The target is a response regulator transcription factor from Methylorubrum, possibly a single domain of it: MPLFPSSLIYVVDDDPAVLHSTCFLFESAGHRAVAFASGEACLTAFPGPSPAVVLLDQIMPGLDGIEVFVRLRHLDPRVPVVLVTGHPNPSIRRRAHAAGIFLVEKPLALDDLSGLIAAGRNDRERLWSGEE

The starting design is a 63-residue minibinder: MSKLDNIEYESPSEEKYFQLNFVRFLELKALEMGVKKFSEKQLEDTTEEFVERAKKFHPIFNQ

Modelled complex:
Amino acid sequence: MPLFPSSLIYVVDDDPAVLHSTCFLFESAGHRAVAFASGEACLTAFPGPSPAVVLLDQIMPGLDGIEVFVRLRHLDPRVPVVLVTGHPNPSIRRRAHAAGIFLVEKPLALDDLSGLIAAGRNDRERLWSGEE
Amino acid sequence: MSKLDNIEYESPSEEKYFQLNFVRFLELKALEMGVKKFSEKQLEDTTEEFVERAKKFHPIFNQ
Repeated sequence: MPLFPSSLIYVVDDDPAVLHSTCFLFESAGHRAVAFASGEACLTAFPGPSPAVVLLDQIMPGLDGIEVFVRLRHLDPRVPVVLVTGHPNPSIRRRAHAAGIFLVEKPLALDDLSGLIAAGRNDRERLWSGEE
Repeated sequence: MSKLDNIEYESPSEEKYFQLNFVRFLELKALEMGVKKFSEKQLEDTTEEFVERAKKFHPIFNQ
């Protein structure tokens, strides 16, 4: 039996190895993953199907993750977004906190999958504190 | 495992994420099967499944 109900996941990262790895992980777990190599590419998918979560890299050429998040909020205010970074630092943590966006460190672990999708299905403010 | 030893990676980053995904895939399949350890046949079958699925997502299998 599948471990999770199938969900639509958007993955946004300028590193092809990360895109392929993350999409593989979610699809192996029974979800559908769509890869975007830039924030701009991701934004063109809206309006459109509503993903259960957008996994959004913070450090990218062009628009950074928080800039993309702000624009996503105007395009579809219900879309859950998780900020993902391989280079966490206090400045990124402060910006993510101020924007109200949950921050996760790369590479993603298997244990992160259920929490990320559950956070996307719940519109409550338990995202950053609600790890069960 | 010997099937994975013959892979020529284009970069250290590609190798890192490919190997990470193999470990993640084994963990996922063990969880689905409800087992803590694979038999030799289960490991062989799971490795073959990983390689087939990875062809879609890893450039080293796009040839």

The site takes in the target's helical residues from A17 to A29, loop residue D15, the K106 to A109 loop and the helical L110. All structures and outcomes here are computed, not measured in a lab. Each trial mutates the parent, the best design so far. The first parent has no reliable placement on the target, so its residues have no contacts to describe.

## Trial 1

What happens when F25I/E32D trades a ring for a branched side chain and shortens an acid in the binder's first helix?

The pair is predicted to weaken binding. The variant has no reliable placement either, so contacts cannot explain the drop.

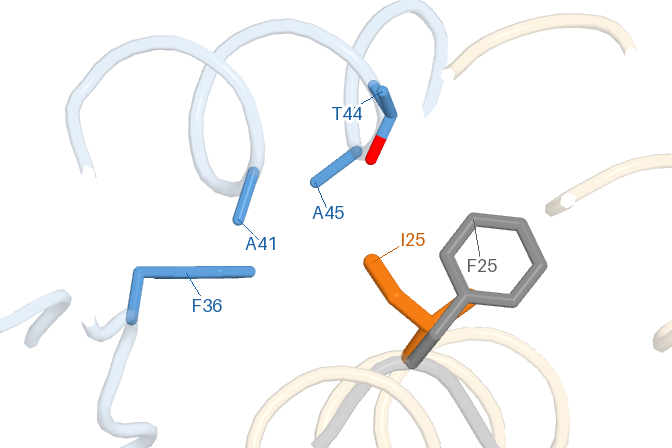
F25I near target F36, A41, T44 and A45, with the old binder laid onto the new pose (old side chain gray, new orange, target blue). In every panel, a dashed line is a polar contact in that particular model; only those that persist from model to model count as bonds in the text.

## Trial 2

How does the binder fare with N21V, which makes a polar position in the first helix hydrophobic?

Predicted affinity decreases. Valine can neither donate nor accept a side-chain hydrogen bond, but without a settled pose the cause remains unknown.

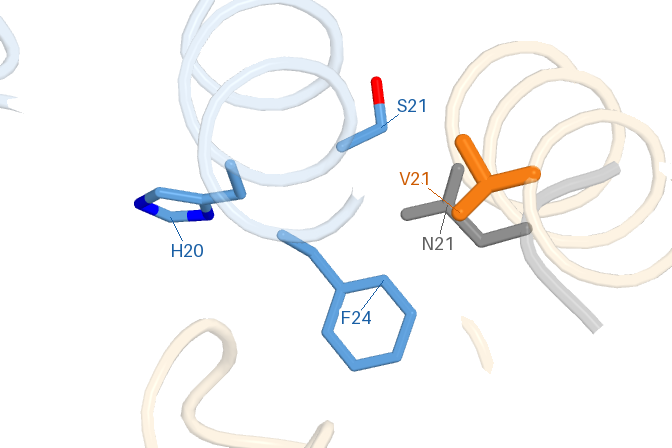
N21V beside target H20, S21 and F24.

## Trial 3

What does N21V/F50L do, pairing that valine with the removal of a ring from the second helix?

It scores below the parent. Again no dependable interface forms.

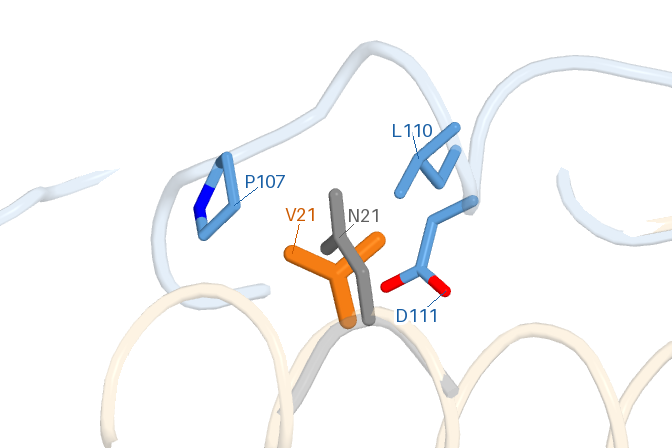
N21V near target P107, L110 and D111, with the old binder laid onto the new pose.

## Trial 4

F57E/H58D puts two acids where the second helix gives way to a loop. How does predicted binding respond?

It is weaker. The added negative charge yields no definite pose, leaving the reason open.

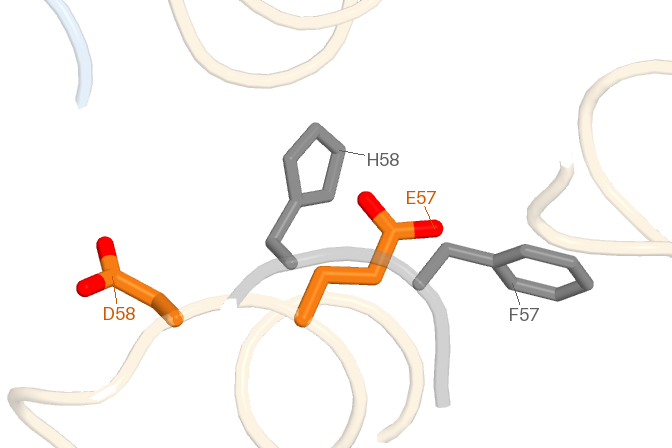
F57E/H58D, with the old binder laid onto the new pose and no target residue close enough to draw.

## Trial 5

What follows from F25Y/F57G, which adds a hydroxyl to one ring and deletes another side chain entirely?

The variant is predicted to bind worse. Glycine tends to loosen helices, though no reliable contacts support that explanation. The starting design is still the parent.

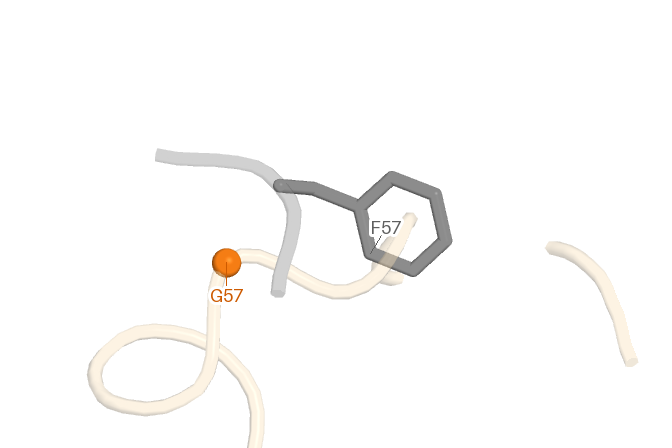
F57G, with the old binder laid onto the new pose and no target residue close enough to draw.

## Trial 6

N21S/H58F shrinks a polar side chain in the first helix and makes a loop residue more hydrophobic. What is the effect?

Predicted binding is far stronger, and this becomes the parent. The binder now has a defined pose. Its S21 hydrogen-bonds to target S21 and lies against target F24, while its F58 covers target H20, S21 and F24. A small hydroxyl and a nonpolar ring plausibly suit this partly polar, partly aromatic surface, but neither mutation is tested alone.

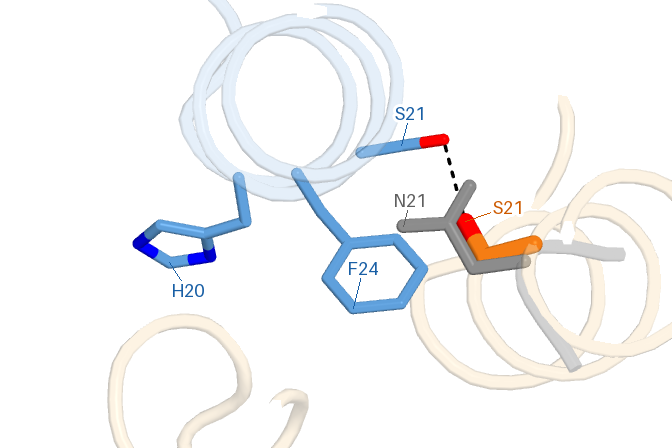
N21S beside target H20, S21 and F24.

## Trial 7

Binder A54, in the second helix, grazes target F24, and binder F58 covers target H20, S21 and F24. What does A54M/F58R do?

Predicted affinity is essentially unchanged, and the parent stays. R58 makes no lasting contact, but M54 reaches target H20 and F24. The pose shifts: binder S13 hydrogen-bonds to target D15, binder F57 gains packing and a backbone hydrogen bond with target H20, and binder E14 lets go of target A17 and H20. These gains may offset the lost ring.

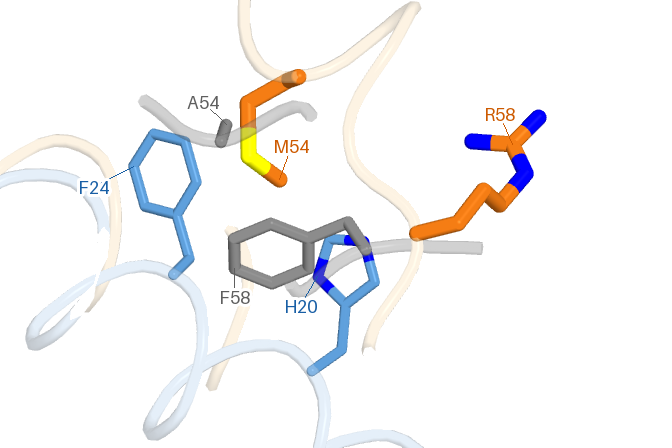
A54M/F58R near target H20 and F24, with the old binder laid onto the new pose.

## Trial 8

Binder E8 sits in a loop without a lasting contact, while binder F50 rests on target F24. How does E8F/F50Y compare?

It scores far below the parent, and the defined pose is lost. A hydroxyl may be unwelcome in the nonpolar packing around target F24, although the new phenylalanine could also be responsible.

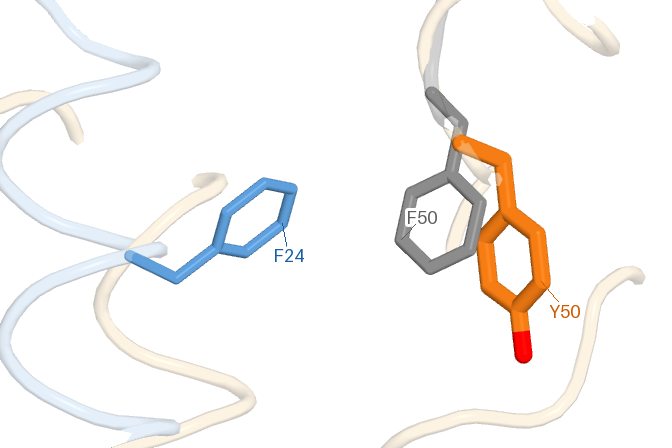
F50Y near target F24, with the variant laid onto the earlier design's pose.

## Trial 9

Binder L4, in a loop, brushes target N89, and binder F25 lies against target F24 and S28. What comes of L4M/F25L?

Predicted affinity decreases sharply, and the binder no longer settles in one place. Leucine is hydrophobic but may lack the ring's broad face for meeting target F24. A contribution from L4M cannot be excluded.

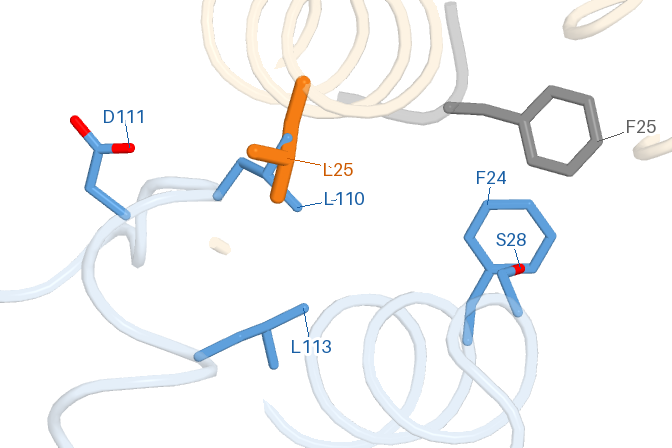
F25L near target F24, S28 and L110, with the variant laid onto the earlier design's pose.

## Trial 10

Binder L28, in the first helix, touches target L3, S28, A29 and L110. What does its isomer do in L28I?

The swap is predicted to weaken binding. I28 keeps target S28, A29 and L110 but loses target L3, as does binder E32. Isoleucine branches closer to the backbone, which probably fits this patch less well.

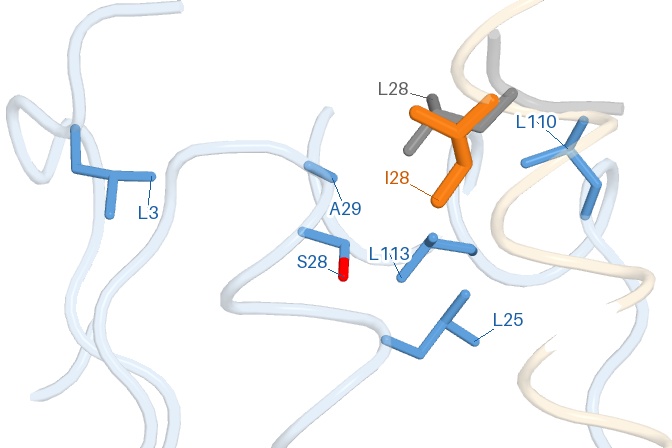
L28I among target L3, L25, S28, A29, L110 and L113.

## Trial 11

Binder K16, in the first helix, has no lasting contact with the target. How does K16Y fare?

It is predicted to bind better and is carried forward. Y16 lies against target P107, and aromatic rings often stack well on proline, a likely source of the gain. Binder S13 also hydrogen-bonds to target D15, and the backbone of binder Y17 to target S21, while binder E14 gives up its packing on target A17 and hydrogen bond to target H20.

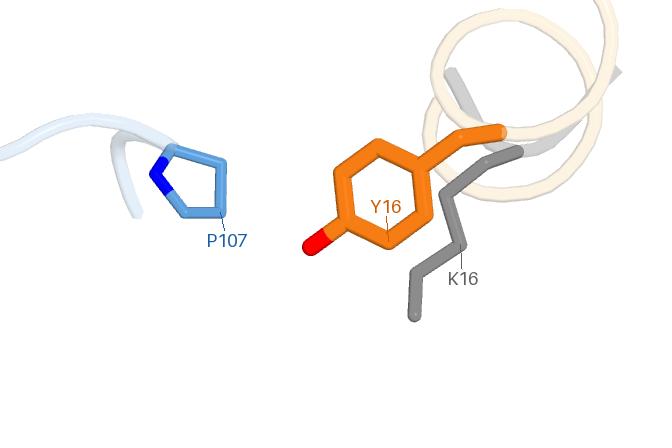
K16Y beside target P107.

## Trial 12

Neither binder E44, in the second helix, nor binder I60, in a loop, steadily touches the target. What happens when E44D/I60V shortens both?

Predicted affinity increases, making this the parent. Neither new residue engages the target, but binder A54 now rests on target F24. The effect may be an indirect adjustment of the fold, and it cannot be assigned to either mutation.

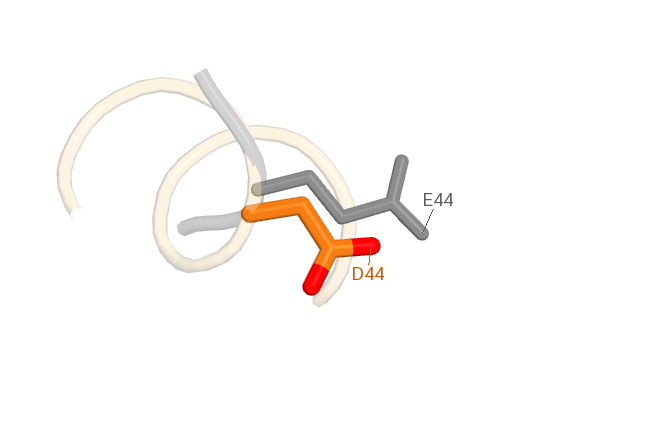
E44D, with no target residue close enough to draw.

## Trial 13

Binder F57 lies across target C23, F24 and E27, and binder F58 across target H20, S21 and F24. What is the result of F57H/F58I?

Predicted binding is much weaker. H57 keeps target F24 and hydrogen-bonds to target E27 but loses C23, and I58 touches only F24. Binder R53 gains target F24, while binder Y16 and A54 lose their contacts. The new hydrogen bond apparently cannot replace the coverage of two phenylalanines.

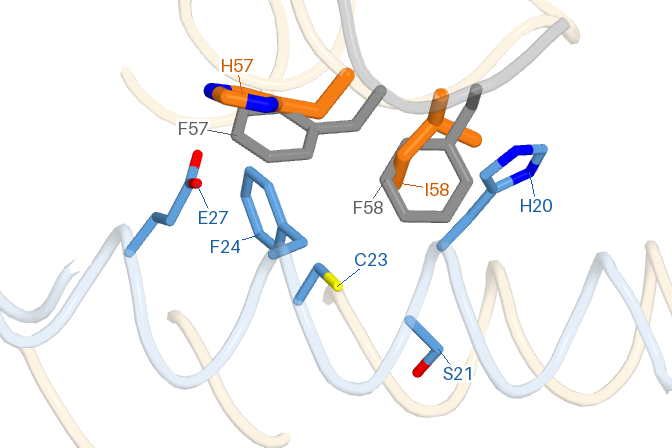
F57H/F58I beside target H20, S21, C23, F24 and E27.

## Trial 14

Binder L31, in the first helix, just reaches target L110, and binder F58 still covers target H20, S21 and F24. What does L31F/F58M bring?

The variant scores below the parent. F31 finds no steady partner, and M58 keeps target H20 and F24 but misses S21. Binder Y16 also leaves target P107, and binder L28 leaves target A29. Thinner packing across the site probably accounts for the decline.

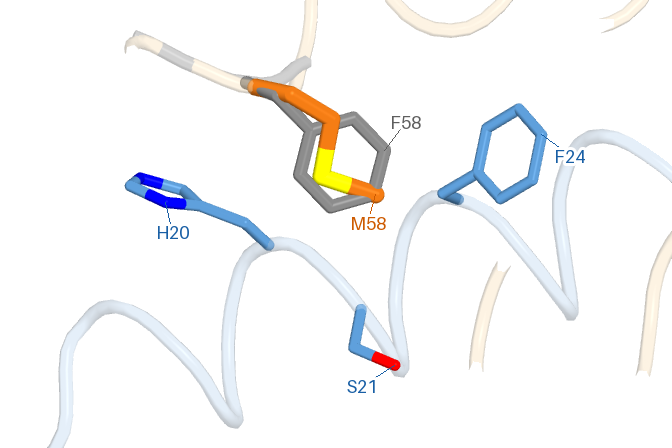
F58M beside target H20, S21 and F24.

## Trial 15

Binder F50 and F57 both touch target F24, with F57 also on target C23 and E27. How does F50L/F57D affect the design?

It is predicted to weaken binding greatly, and no reliable pose remains. Target F24 loses two aromatic neighbors at once, and the aspartate may also be repelled by target E27.

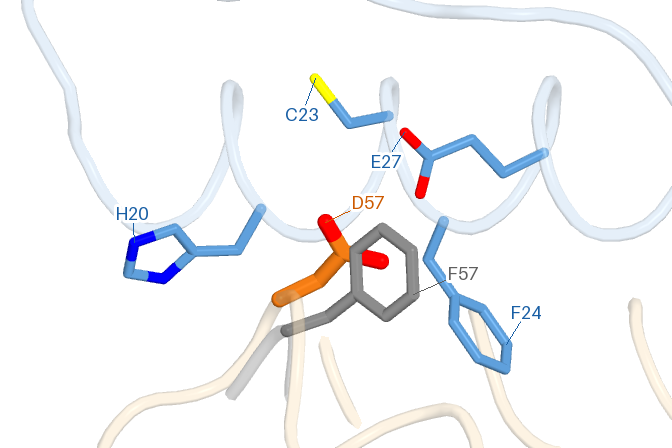
F57D near target H20, C23, F24 and E27.

## Trial 16

Binder R24 lies against target L25 and A109 and hydrogen-bonds to the backbone of target L108, while binder F25 touches target F24 and S28. What follows from R24F/F25K?

The variant is predicted to bind far worse and has no settled pose. Phenylalanine cannot make arginine's hydrogen bond, and lysine brings a charge to an aromatic contact. Either could be the cause.

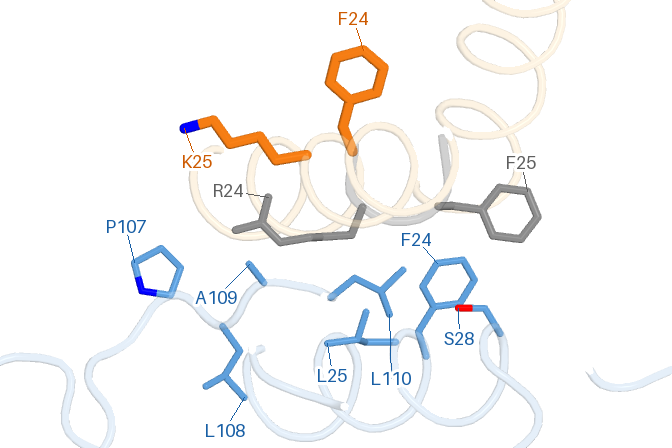
R24F/F25K near target F24, L25, S28, L108 and A109.

## Trial 17

Binder E14, in the first helix, only skims target A17, and binder F25 rests on target F24 and S28. With binder R24 in place, what does E14Q/F25K do?

Predicted affinity decreases steeply, and the pose is again lost. F25K is common to this trial and the previous one, making it the likelier cause, although it is never tested alone.

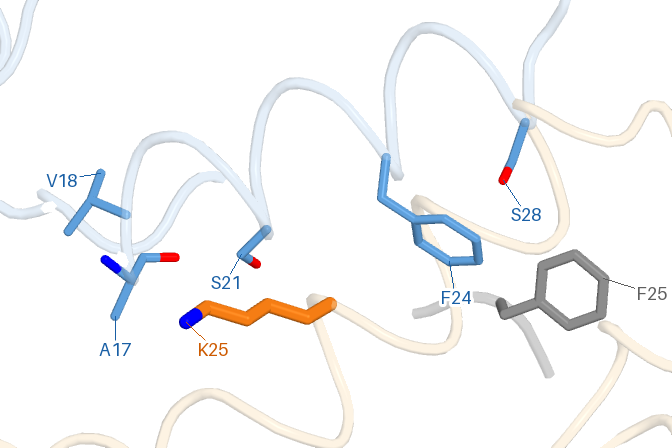
F25K near target S21, F24 and S28, with the variant laid onto the earlier design's pose.

## Trial 18

Binder E27, in the first helix, brushes target L110, and binder F57 spans target C23, F24 and E27. How does E27W/F57K compare?

It scores far below the parent. W27 does settle against target L110, and K57 keeps target F24 and forms a salt bridge with target E27. However, the contact with target C23 goes, along with those of binder Y16 and A54. As with histidine at 57, a polar link seems a poor exchange for the phenyl ring, though the tryptophan may share the blame.

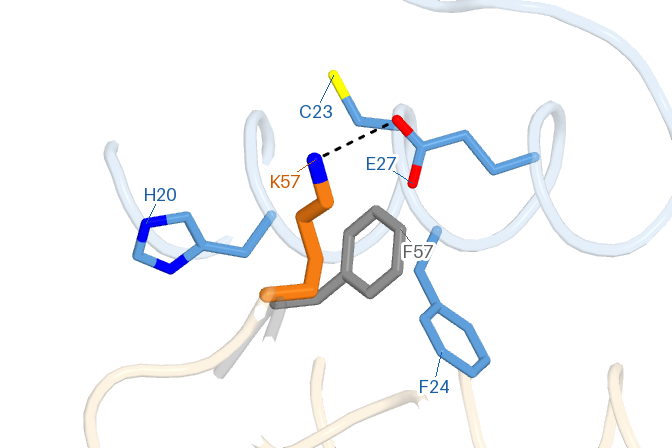
F57K beside target H20, C23, F24 and E27.

## Trial 19

Binder M1, at the chain's start, has no lasting contact, and binder L31 lightly touches target L110. What does M1L/L31K change?

Predicted binding is about the same, so the parent stays. Neither new residue engages the target, and binder L28 loses target A29. Both positions seem peripheral enough to tolerate these substitutions.

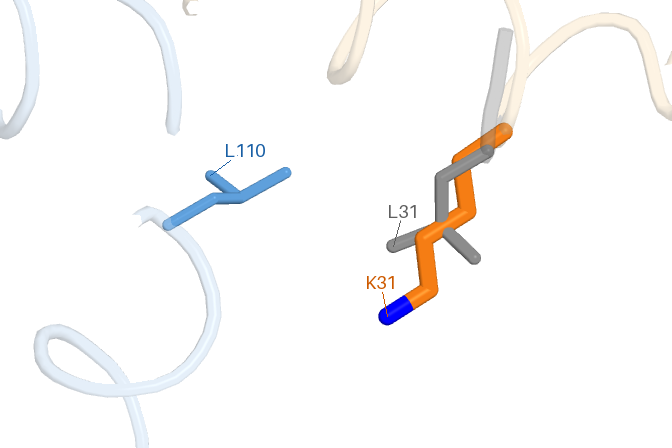
L31K near target L110.

## The design and its target

The best design comes from trial 12 and carries K16Y/N21S/E44D/H58F/I60V. It has a confidently modelled interface and is predicted to bind far better than the start.

Its sequence is: MSKLDNIEYESPSEEYYFQLSFVRFLELKALEMGVKKFSEKQLDDTTEEFVERAKKFFPVFNQ

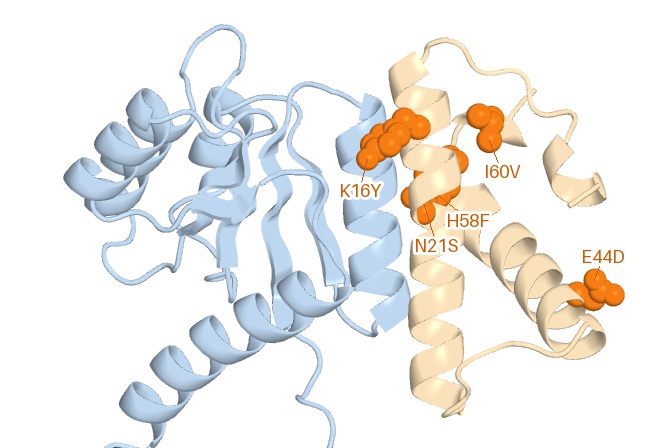
The whole final complex, with the target pale blue, the binder pale orange and side chains that differ from the start as orange spheres.

The predictions favor a largely aromatic cover over target F24, built from binder F25, F50, F57 and F58, with A54 and S21 alongside. The binder's serine also hydrogen-bonds to target S21. Position 58 has some latitude, since arginine there breaks even when paired with methionine at 54.

Along the binder's first helix, the modelled interface uses Y16 and L20 against target P107, and Y17 against target A17, V18 and S21. Binder L28 meets target S28, A29 and L110, where leucine is preferred to isoleucine. Binder S13 hydrogen-bonds to target D15, and binder R24 to the backbone of target L108. In the closing loop, binder P59 rests on target H20.

The predictions argue against replacing the phenylalanines at binder positions 25, 50 and 57, whether with charged residues or with near matches such as leucine or tyrosine, although each such change comes with a second mutation. Above all, they favor keeping close nonpolar packing around target F24 over trading it for a hydrogen bond or salt bridge to target E27.